Interviewer: What surface of the target does this binder cover?

Designer: A patch of beta strands and adjoining loops on a bacterial protein, the Activator of Hsp90 ATPase homologue 1/2-like C-terminal domain-containing protein. Every structure and effect on binding here is computed rather than measured.

Interviewer: The target sequence is: MTTRKPQFVYVTYIQTTPEKVWAALQDPELTRQYWGMHKNVSDWKAGSRWAHQDYETNEVRVTGQVLESEPPKKLVLSWGSPEGRPGAEPPSKVTFLLEPFMGAVRLTVLHDELVEGGETMKGISQGWPAILSSLKSLLETGQPLVMTTKRWGR

The starting minibinder, 70 residues long, is: MKIEVFKNPDLKITLEVSEEGEQYFATVKGPNGEKQMFSIQNAKREGDRLSFPFKYEGYDLDVVVDLSKQ

A model of the two together, with the target as the first chain:
């Protein structure tokens, strides 16, 4: 029996449209609020680089390639450390799936190709539930959760 | 990907610029070999000359690099 690599799956329902969820993954004015003063930068075409970076300093925290981009339905990214970070893990993969469901959007975030017990797995296991809960609050009410408006771990 | 080395004696850092597609990144190497990568925003390119504002450790820098081999 082959040991499966760890994965993380988070599913939530948001009273909004797929286009609004898609925009919120990429709009720095929104990501600074629900994603702890960070922004995502790319042209969002398959094969292009993307970077998750500090909103103010542009320091890159996570980077990788856009593996698939099918707006407003599906975004697949490789997820890795910026060059030169000591002890860097192999890249992992994150899939955002946005599906219309009974007048809402079902957002699935699948993070796989993780290193078991690795720093990425530890970080995203805490981070994804918090930032995705805040994304839902932001899109439904106009207000993020307060805890996600500040940089984490700094 | 082009690698340019920028050295500022007052900060004792080396700044290397790389290009990937239409994106530019600066990797700053400190005096102890520590590295930080930054995405470069609002860069201006004139041929092989790239210029951009860069804030680092409380300093405001105006960086100019030659993307051709120096």
């Amino acid at each position: 029996m082959t040991t499966r690599k760890p994965q993380f799956v988070y599913v939530t329902y948001i009273q909004t449209t797929p286009e609004k969820v898609w925009a919120a993954l990429q709009d720095p004015e929104l990501t600074r609020q629900y994603w702890g003063m960070h922004k995502n930068v790319s042209d969002w075409k398959a094969g292009s680089r993307w970077a998750h970076q500090d909103y103010e300093t542009n320091e890159v925290r996570v980077t990788g390639q856009v593996l698939e981009s099918e707006p407003p339905k599906k975004l697949v990214l490789s997820w890795g450390s910026p060059e030169g970070r000591p002890g860097a893990e192999p890249p992992s993969k994150v899939t955002f799936l946005l599906e219309p469901f009974m007048g809402a959007v079902r957002l699935t975030v699948l993070h796989d190709e993780l290193v078991e017990g690795g720093e990425t797995m530890k970080g995203i296991s805490q981070g994804w539930p918090a930032i995705l809960s805040s994304l839902k609050s932001l899109l439904e009410t106009g207000q993020p959760l307060v805890m996600t408006t500040k940089r984490w771990g700094r | 990907m082009k690698i340019e080395v920028f050295k500022n004696p007052d900060l004792k850092i080396t700044l290397e610029v790389s290009e990937e597609g239409e994106q530019y990144f600066a990797t700053v190497k400190g005096p102890n070999g520590e590295k930080q990568m930054f995405s470069i925003q609002n860069a201006k390119r004139e041929g092989d000359r790239l210029s951009f504002p860069f804030k680092y450790e409380g300093y405001d820098l105006d960086v100019v690099v030659d993307l051709s081999k120096q």

How do they meet?

Designer: Binder strand 4 makes backbone hydrogen bonds from Met37 and Ser39 to target Val60 and Asn58. Binder Phe25, on strand 3, rests against target Arg49 and Val60, while binder Glu20, in a loop, forms a salt bridge with that arginine.

Interviewer: Take the binder substitutions p.Gln23Met/p.Thr27Ile. Does this variant hold onto the target as well as before?

Designer: Yes, and it is predicted to hold better. Loop residue Gln23 only grazes the target, whereas methionine settles against target Val41 and Arg49. On strand 3, Ile27 reaches target Glu83, where threonine has no stable contact. Added nonpolar packing at either site may explain the gain. This becomes the parent, the design that further substitutions build on.

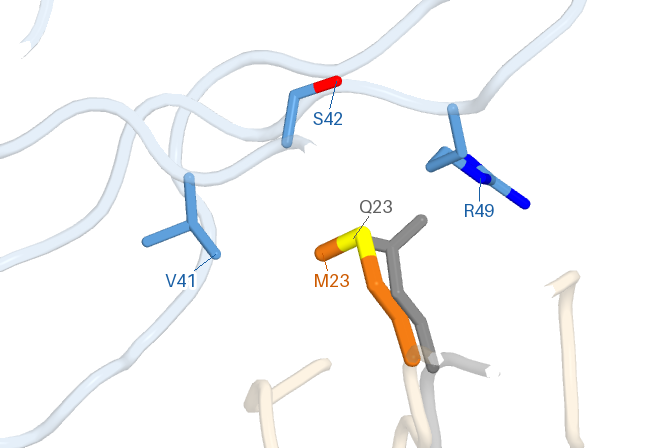
The p.Gln23Met site, with the old side chain gray, the new one orange, and target Val41, Ser42 and Arg49 blue. Throughout, dashed lines are the polar contacts of just the one model drawn; a bond that most other predictions lack is treated as absent in the text.

Interviewer: True or false: p.Phe25Asp/p.Met37Ile makes a weaker binder.

Designer: True, far weaker in the prediction. Ile37 keeps methionine's contacts, but Asp25 loses target Val60 and hardly reaches Arg49, and binder Glu20 loses its salt bridge. Removing the ring is the likelier cause, though the pair cannot establish that. The parent stays.

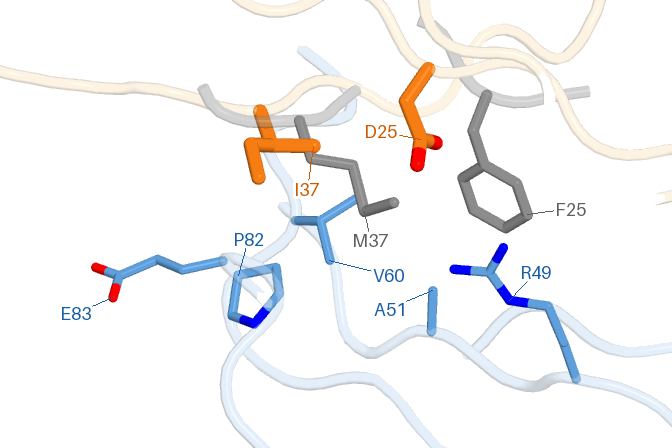
The p.Phe25Asp/p.Met37Ile sites, with target Arg49, Val60 and Pro82.

Interviewer: Would you call p.Glu20Trp/p.Phe25Asp stronger or weaker?

Designer: Much weaker, as computed, so it is dropped. Neither new residue can be placed reliably, leaving no contacts to explain the result. Both replace side chains that engage target Arg49 in the parent.

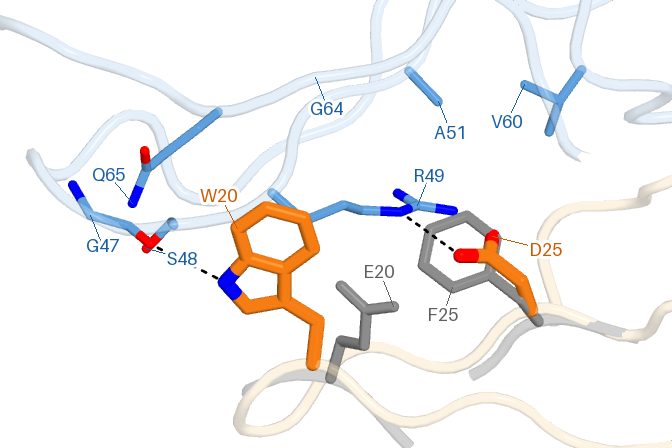
The p.Glu20Trp/p.Phe25Asp sites, with target Ser48, Arg49, Val60 and Gln65.

Interviewer: Would p.Gln36Arg/p.Ser39Ala bind better or worse than the parent?

Designer: Better, by prediction. On strand 4, Arg36 replaces a hydrogen bond to target Glu59 with a salt bridge. Ala39 gives up a hydrogen bond to target Gln53 but keeps its backbone bond to Asn58, which binder Gln41 now touches too. The charge pairing plausibly helps, although neither substitution is isolated. Both carry forward.

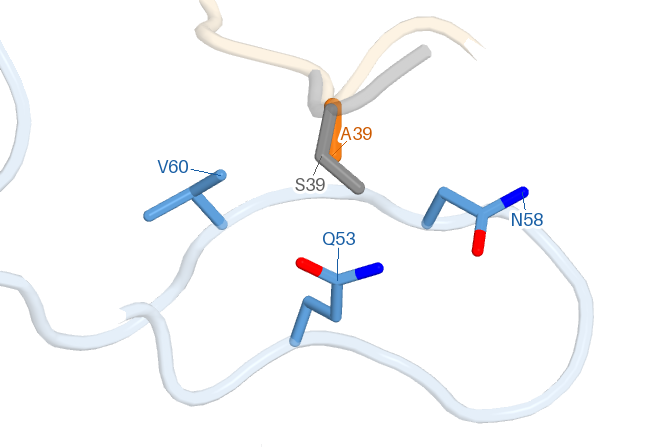
The p.Ser39Ala site, with target Gln53, Asn58 and Val60.

Interviewer: After p.Gln41Tyr, does it bind more or less avidly?

Designer: Less avidly, the model suggests. This loop residue leaves target Asn58 for target Val41 and Ser42. Binder Ala39 gains a backbone hydrogen bond to target Gln53, but binder Phe25 loses target Val60, so accommodating the tyrosine may disturb packing elsewhere. Gln41 stays.

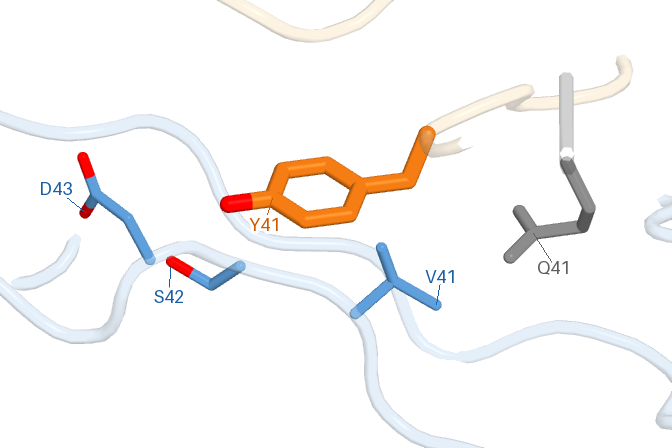
The p.Gln41Tyr site, with the old binder overlaid on the new pose beside target Val41, Ser42 and Asp43.

Interviewer: Would p.Glu20Asp/p.Phe25Leu hurt the binder's grip?

Designer: No, predicted binding holds steady. Asp20 trades the salt bridge with target Arg49 for a hydrogen bond to target Ser48, while binder Glu16 and Ser18 engage the arginine. Leu25 only brushes the patch that phenylalanine covers. A gain and a loss may be cancelling, and the parent is unchanged.

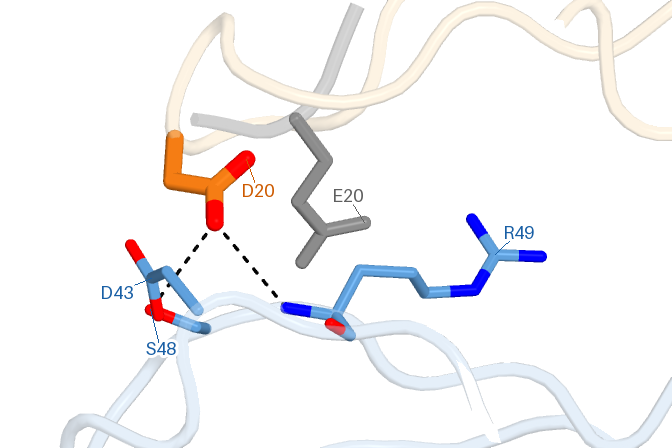
The p.Glu20Asp site, with the old binder overlaid on the new pose beside target Asp43, Ser48 and Arg49.

Interviewer: Does p.Phe25Val/p.Met37Ile hold on as well as the parent?

Designer: No, it is predicted to hold far less well and is discarded. Ile37 keeps the backbone bond and adds contact with target Glu83. Val25, however, seems too short to reach target Arg49, Ala51 and Val60, and binder Glu20's salt bridge disappears too.

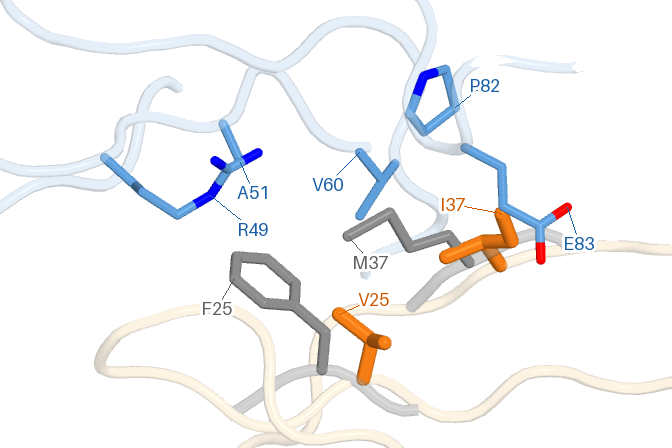
The p.Phe25Val/p.Met37Ile sites, with target Arg49, Ala51, Val60 and Glu83.

Interviewer: True or false: p.Phe25Tyr/p.Arg36Leu weakens binding.

Designer: True, in the model. Tyr25 retains target Arg49 and Val60 but loses Ala51, and binder Met23 slips off Arg49. Uncharged Leu36 cannot form the salt bridge to target Glu59. Either substitution could be responsible, and neither is kept.

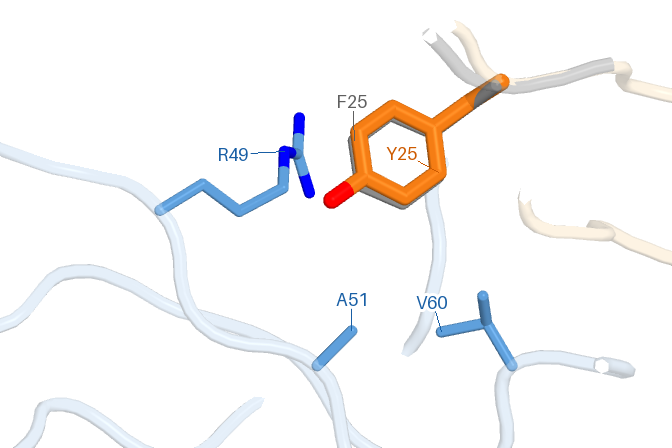
The p.Phe25Tyr site, with target Arg49, Ala51 and Val60.

Interviewer: Is p.Phe25His/p.Gln41Leu a stronger or weaker binder?

Designer: Far weaker, by prediction, so the parent stands. Leu41 touches target Asn58 as glutamine does. His25 barely reaches target Val60, and binder Met23 again loses target Arg49. A smaller, more polar ring probably suits this largely nonpolar patch poorly.

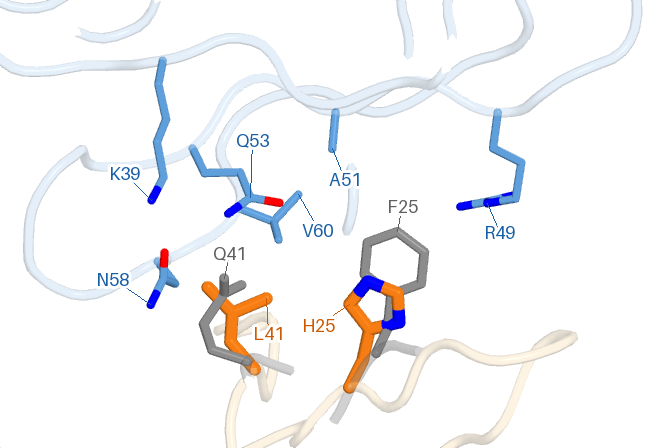
The p.Phe25His/p.Gln41Leu sites, with target Arg49, Ala51, Asn58 and Val60.

Interviewer: Would p.Phe25Trp/p.Phe38Gln bind better or worse?

Designer: Much worse, as modelled. The binder shifts, with Trp25 lying against target Val41 and Arg49, away from Ala51 and Val60. On strand 4, Gln38 loses phenylalanine's contacts with target Asn58 and Glu59. The bulkier ring and the lost packing may both contribute, and neither substitution is retained.

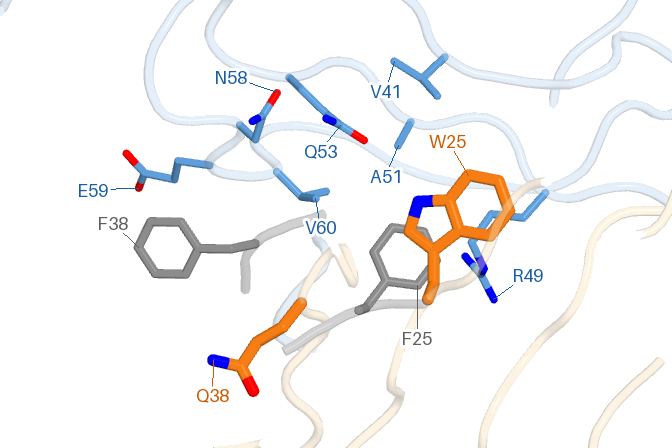
The p.Phe25Trp/p.Phe38Gln sites, with target Val41, Arg49, Asn58 and Glu59.

Interviewer: After p.Glu20Asn/p.Met23Gln, is binding more or less avid?

Designer: Less avid, according to the prediction. Neutral Asn20 still touches target Arg49 but forms no salt bridge, and the restored Gln23 only skims target Val41, Ser42 and Arg49. Giving up both charge pairing and packing probably explains it. The parent stays.

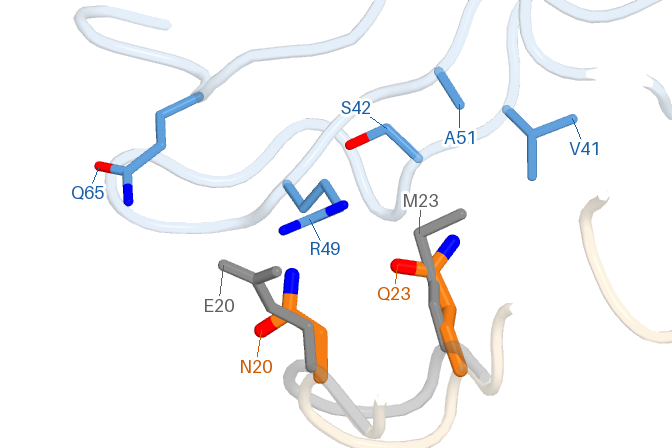
The p.Glu20Asn/p.Met23Gln sites, with target Val41, Ser42 and Arg49.

Interviewer: Would p.Phe38Ile hurt the grip?

Designer: Yes, it is expected to weaken binding greatly. Isoleucine keeps contact with target Asn58 but loses Glu59, and binder Arg36 loses its salt bridge to that glutamate. I infer that the flat ring covers this target loop and supports the neighboring charge pair. Phe38 remains.

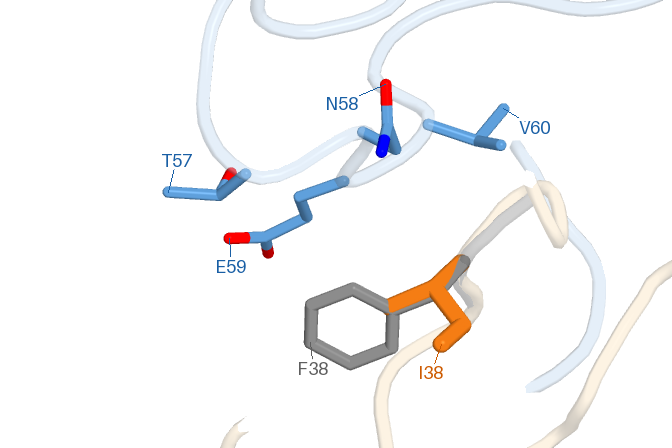
The p.Phe38Ile site, with target Thr57, Asn58, Glu59 and Val60.

Interviewer: Does p.Glu20Asp alone hold on as well as the parent?

Designer: Yes, and better, the model predicts, making it the new parent. The shorter acid gives up its salt bridge and hydrogen-bonds to target Ser48 and the Arg49 backbone. Binder Glu16 takes over the bridge to Arg49, and binder Ser18 rests against that arginine. This apparently outweighs sitting near the like-charged target Asp43 and losing binder Gln41's contact with target Asn58. It also implies that Leu25 cancels this benefit in the earlier pair.

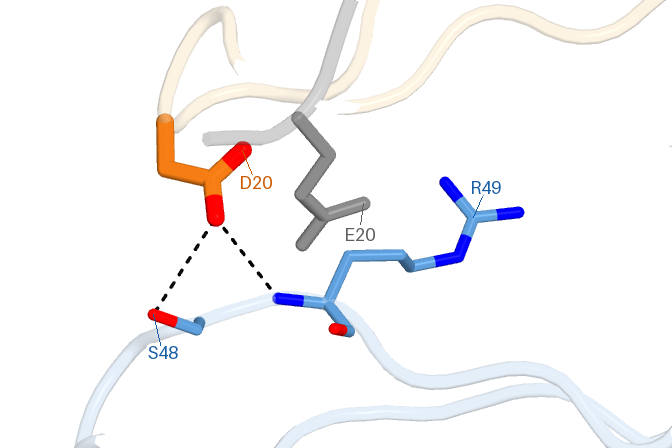
The p.Glu20Asp site, with the old binder overlaid on the new pose beside target Ser48 and Arg49.

Interviewer: True or false: p.Asp20Ala makes a weaker binder.

Designer: True, as computed. Alanine touches target Arg49, but its side chain cannot hydrogen-bond. The salt bridges from binder Glu16 to target Arg49 and binder Lys2 to target Glu83 also vanish, suggesting that aspartate helps position the wider interface. Asp20 stays.

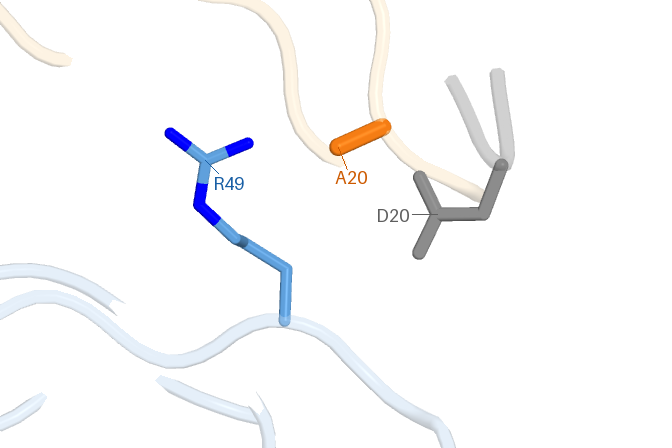
The p.Asp20Ala site, with the old binder overlaid on the new pose beside target Arg49.

Interviewer: Would you call p.Glu16Asp/p.Phe38Arg stronger or weaker?

Designer: Far weaker in the prediction, so it is set aside. On strand 2, the shorter Asp16 loses the bridge to target Arg49 while remaining near the negative target Glu83. Arg38 still lies against target Asn58 and Glu59, but binder Arg36 loses its packing on Glu59. The two effects cannot be separated.

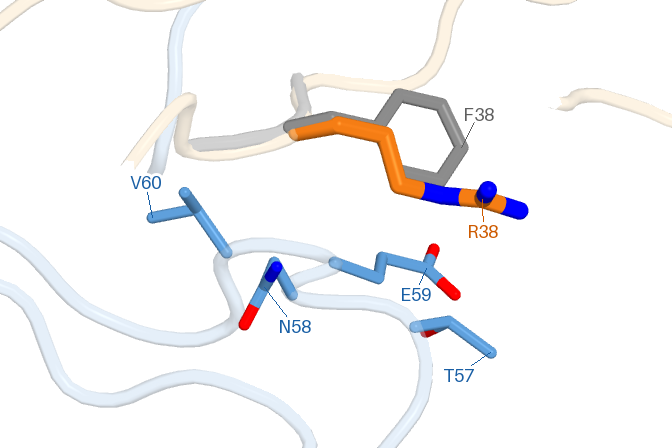
The p.Phe38Arg site, with target Thr57, Asn58, Glu59 and Val60.

Interviewer: Would p.Glu16Phe/p.Met23Phe bind better or worse than the parent?

Designer: Far worse, by prediction. Phe23 keeps methionine's contacts and adds target Ser42, but Phe16 cannot form a salt bridge with target Arg49. Binder Ser18 leaves that arginine, and binder Asp20 loses its hydrogen bond to target Ser48. Extra nonpolar bulk seems a poor exchange for this polar network, and the parent stands.

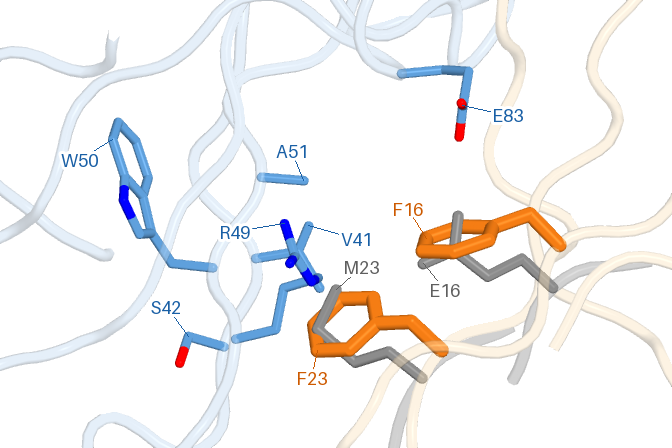
The p.Glu16Phe/p.Met23Phe sites, with target Val41, Ser42, Arg49 and Glu83.

Interviewer: After p.Asp20Gln/p.Met37Asp, does it bind more or less avidly?

Designer: Much less avidly, as modelled. Gln20 touches target Arg49 without aspartate's hydrogen bonds. Asp37 keeps the backbone bond and gains a salt bridge to Arg49, but loses target Glu83, while binder Lys2 and Glu16 lose their bridges. The new charge pair apparently cannot compensate, and neither substitution is kept.

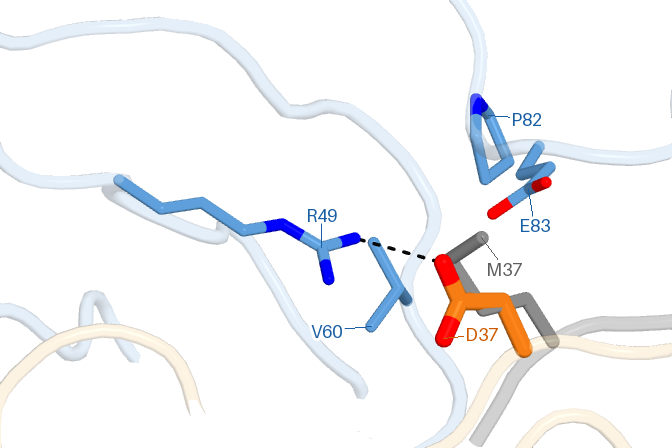
The p.Met37Asp site, with target Arg49, Val60, Pro82 and Glu83.

Interviewer: Would p.Asp20Gln/p.Met37Tyr hurt the grip?

Designer: Yes, predicted binding weakens. Gln20 hydrogen-bonds to target Arg49, and binder Glu22 takes over some of aspartate's contacts, yet the Lys2 and Glu16 bridges are again lost. Tyr37 keeps the backbone bond to target Val60 but packs only against Pro82 and Glu83. Alongside Gln20, tyrosine seems less costly here than aspartate, but the parent stays.

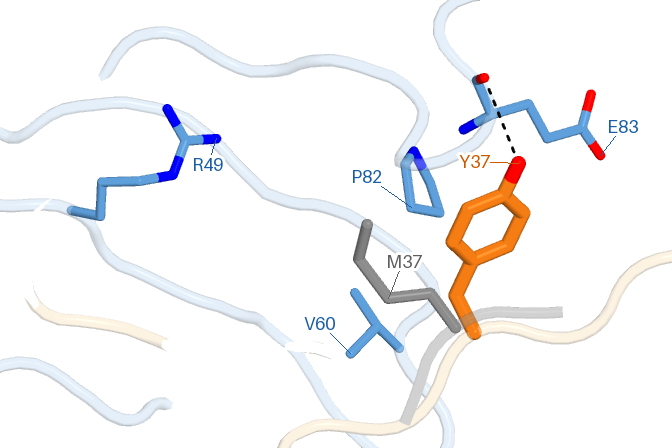
The p.Met37Tyr site, with target Arg49, Val60, Pro82 and Glu83.

Interviewer: Which design comes out best overall?

Designer: The one carrying p.Glu20Asp/p.Gln23Met/p.Thr27Ile/p.Gln36Arg/p.Ser39Ala. It is predicted to bind far better than the start, with a confidently modelled interface. Its sequence is: MKIEVFKNPDLKITLEVSEDGEMYFAIVKGPNGEKRMFAIQNAKREGDRLSFPFKYEGYDLDVVVDLSKQ

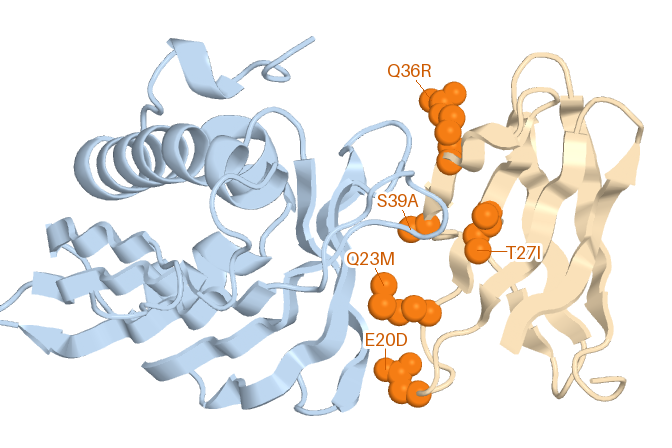
The final complex, with the target pale blue, the binder pale orange, and side chains that differ from the start as orange spheres.

Interviewer: So what does this target want from a binder?

Designer: The predictions favor a binder strand whose backbone pairs with target Val60 and Asn58 through positions 37 and 39. Along it, they favor a positive Arg36 facing target Glu59, a flexible, nonpolar Met37 against target Val60, Pro82 and Glu83, and an aromatic Phe38 over target Asn58 and Glu59.

Around target Arg49, they favor packing from binder Phe25 and Met23, a long acid at position 16 for the salt bridge, and a short acid at 20 for hydrogen bonds to target Ser48 and the Arg49 backbone. Binder Ile27 and Lys2 add packing and an opposite charge at target Glu83.

They argue against isoleucine at binder position 38, alanine at 20 and tyrosine at 41, each seen alone. They also discourage replacing Glu16 or swapping Phe25 for anything smaller, more polar or bulkier, although that evidence comes from paired substitutions.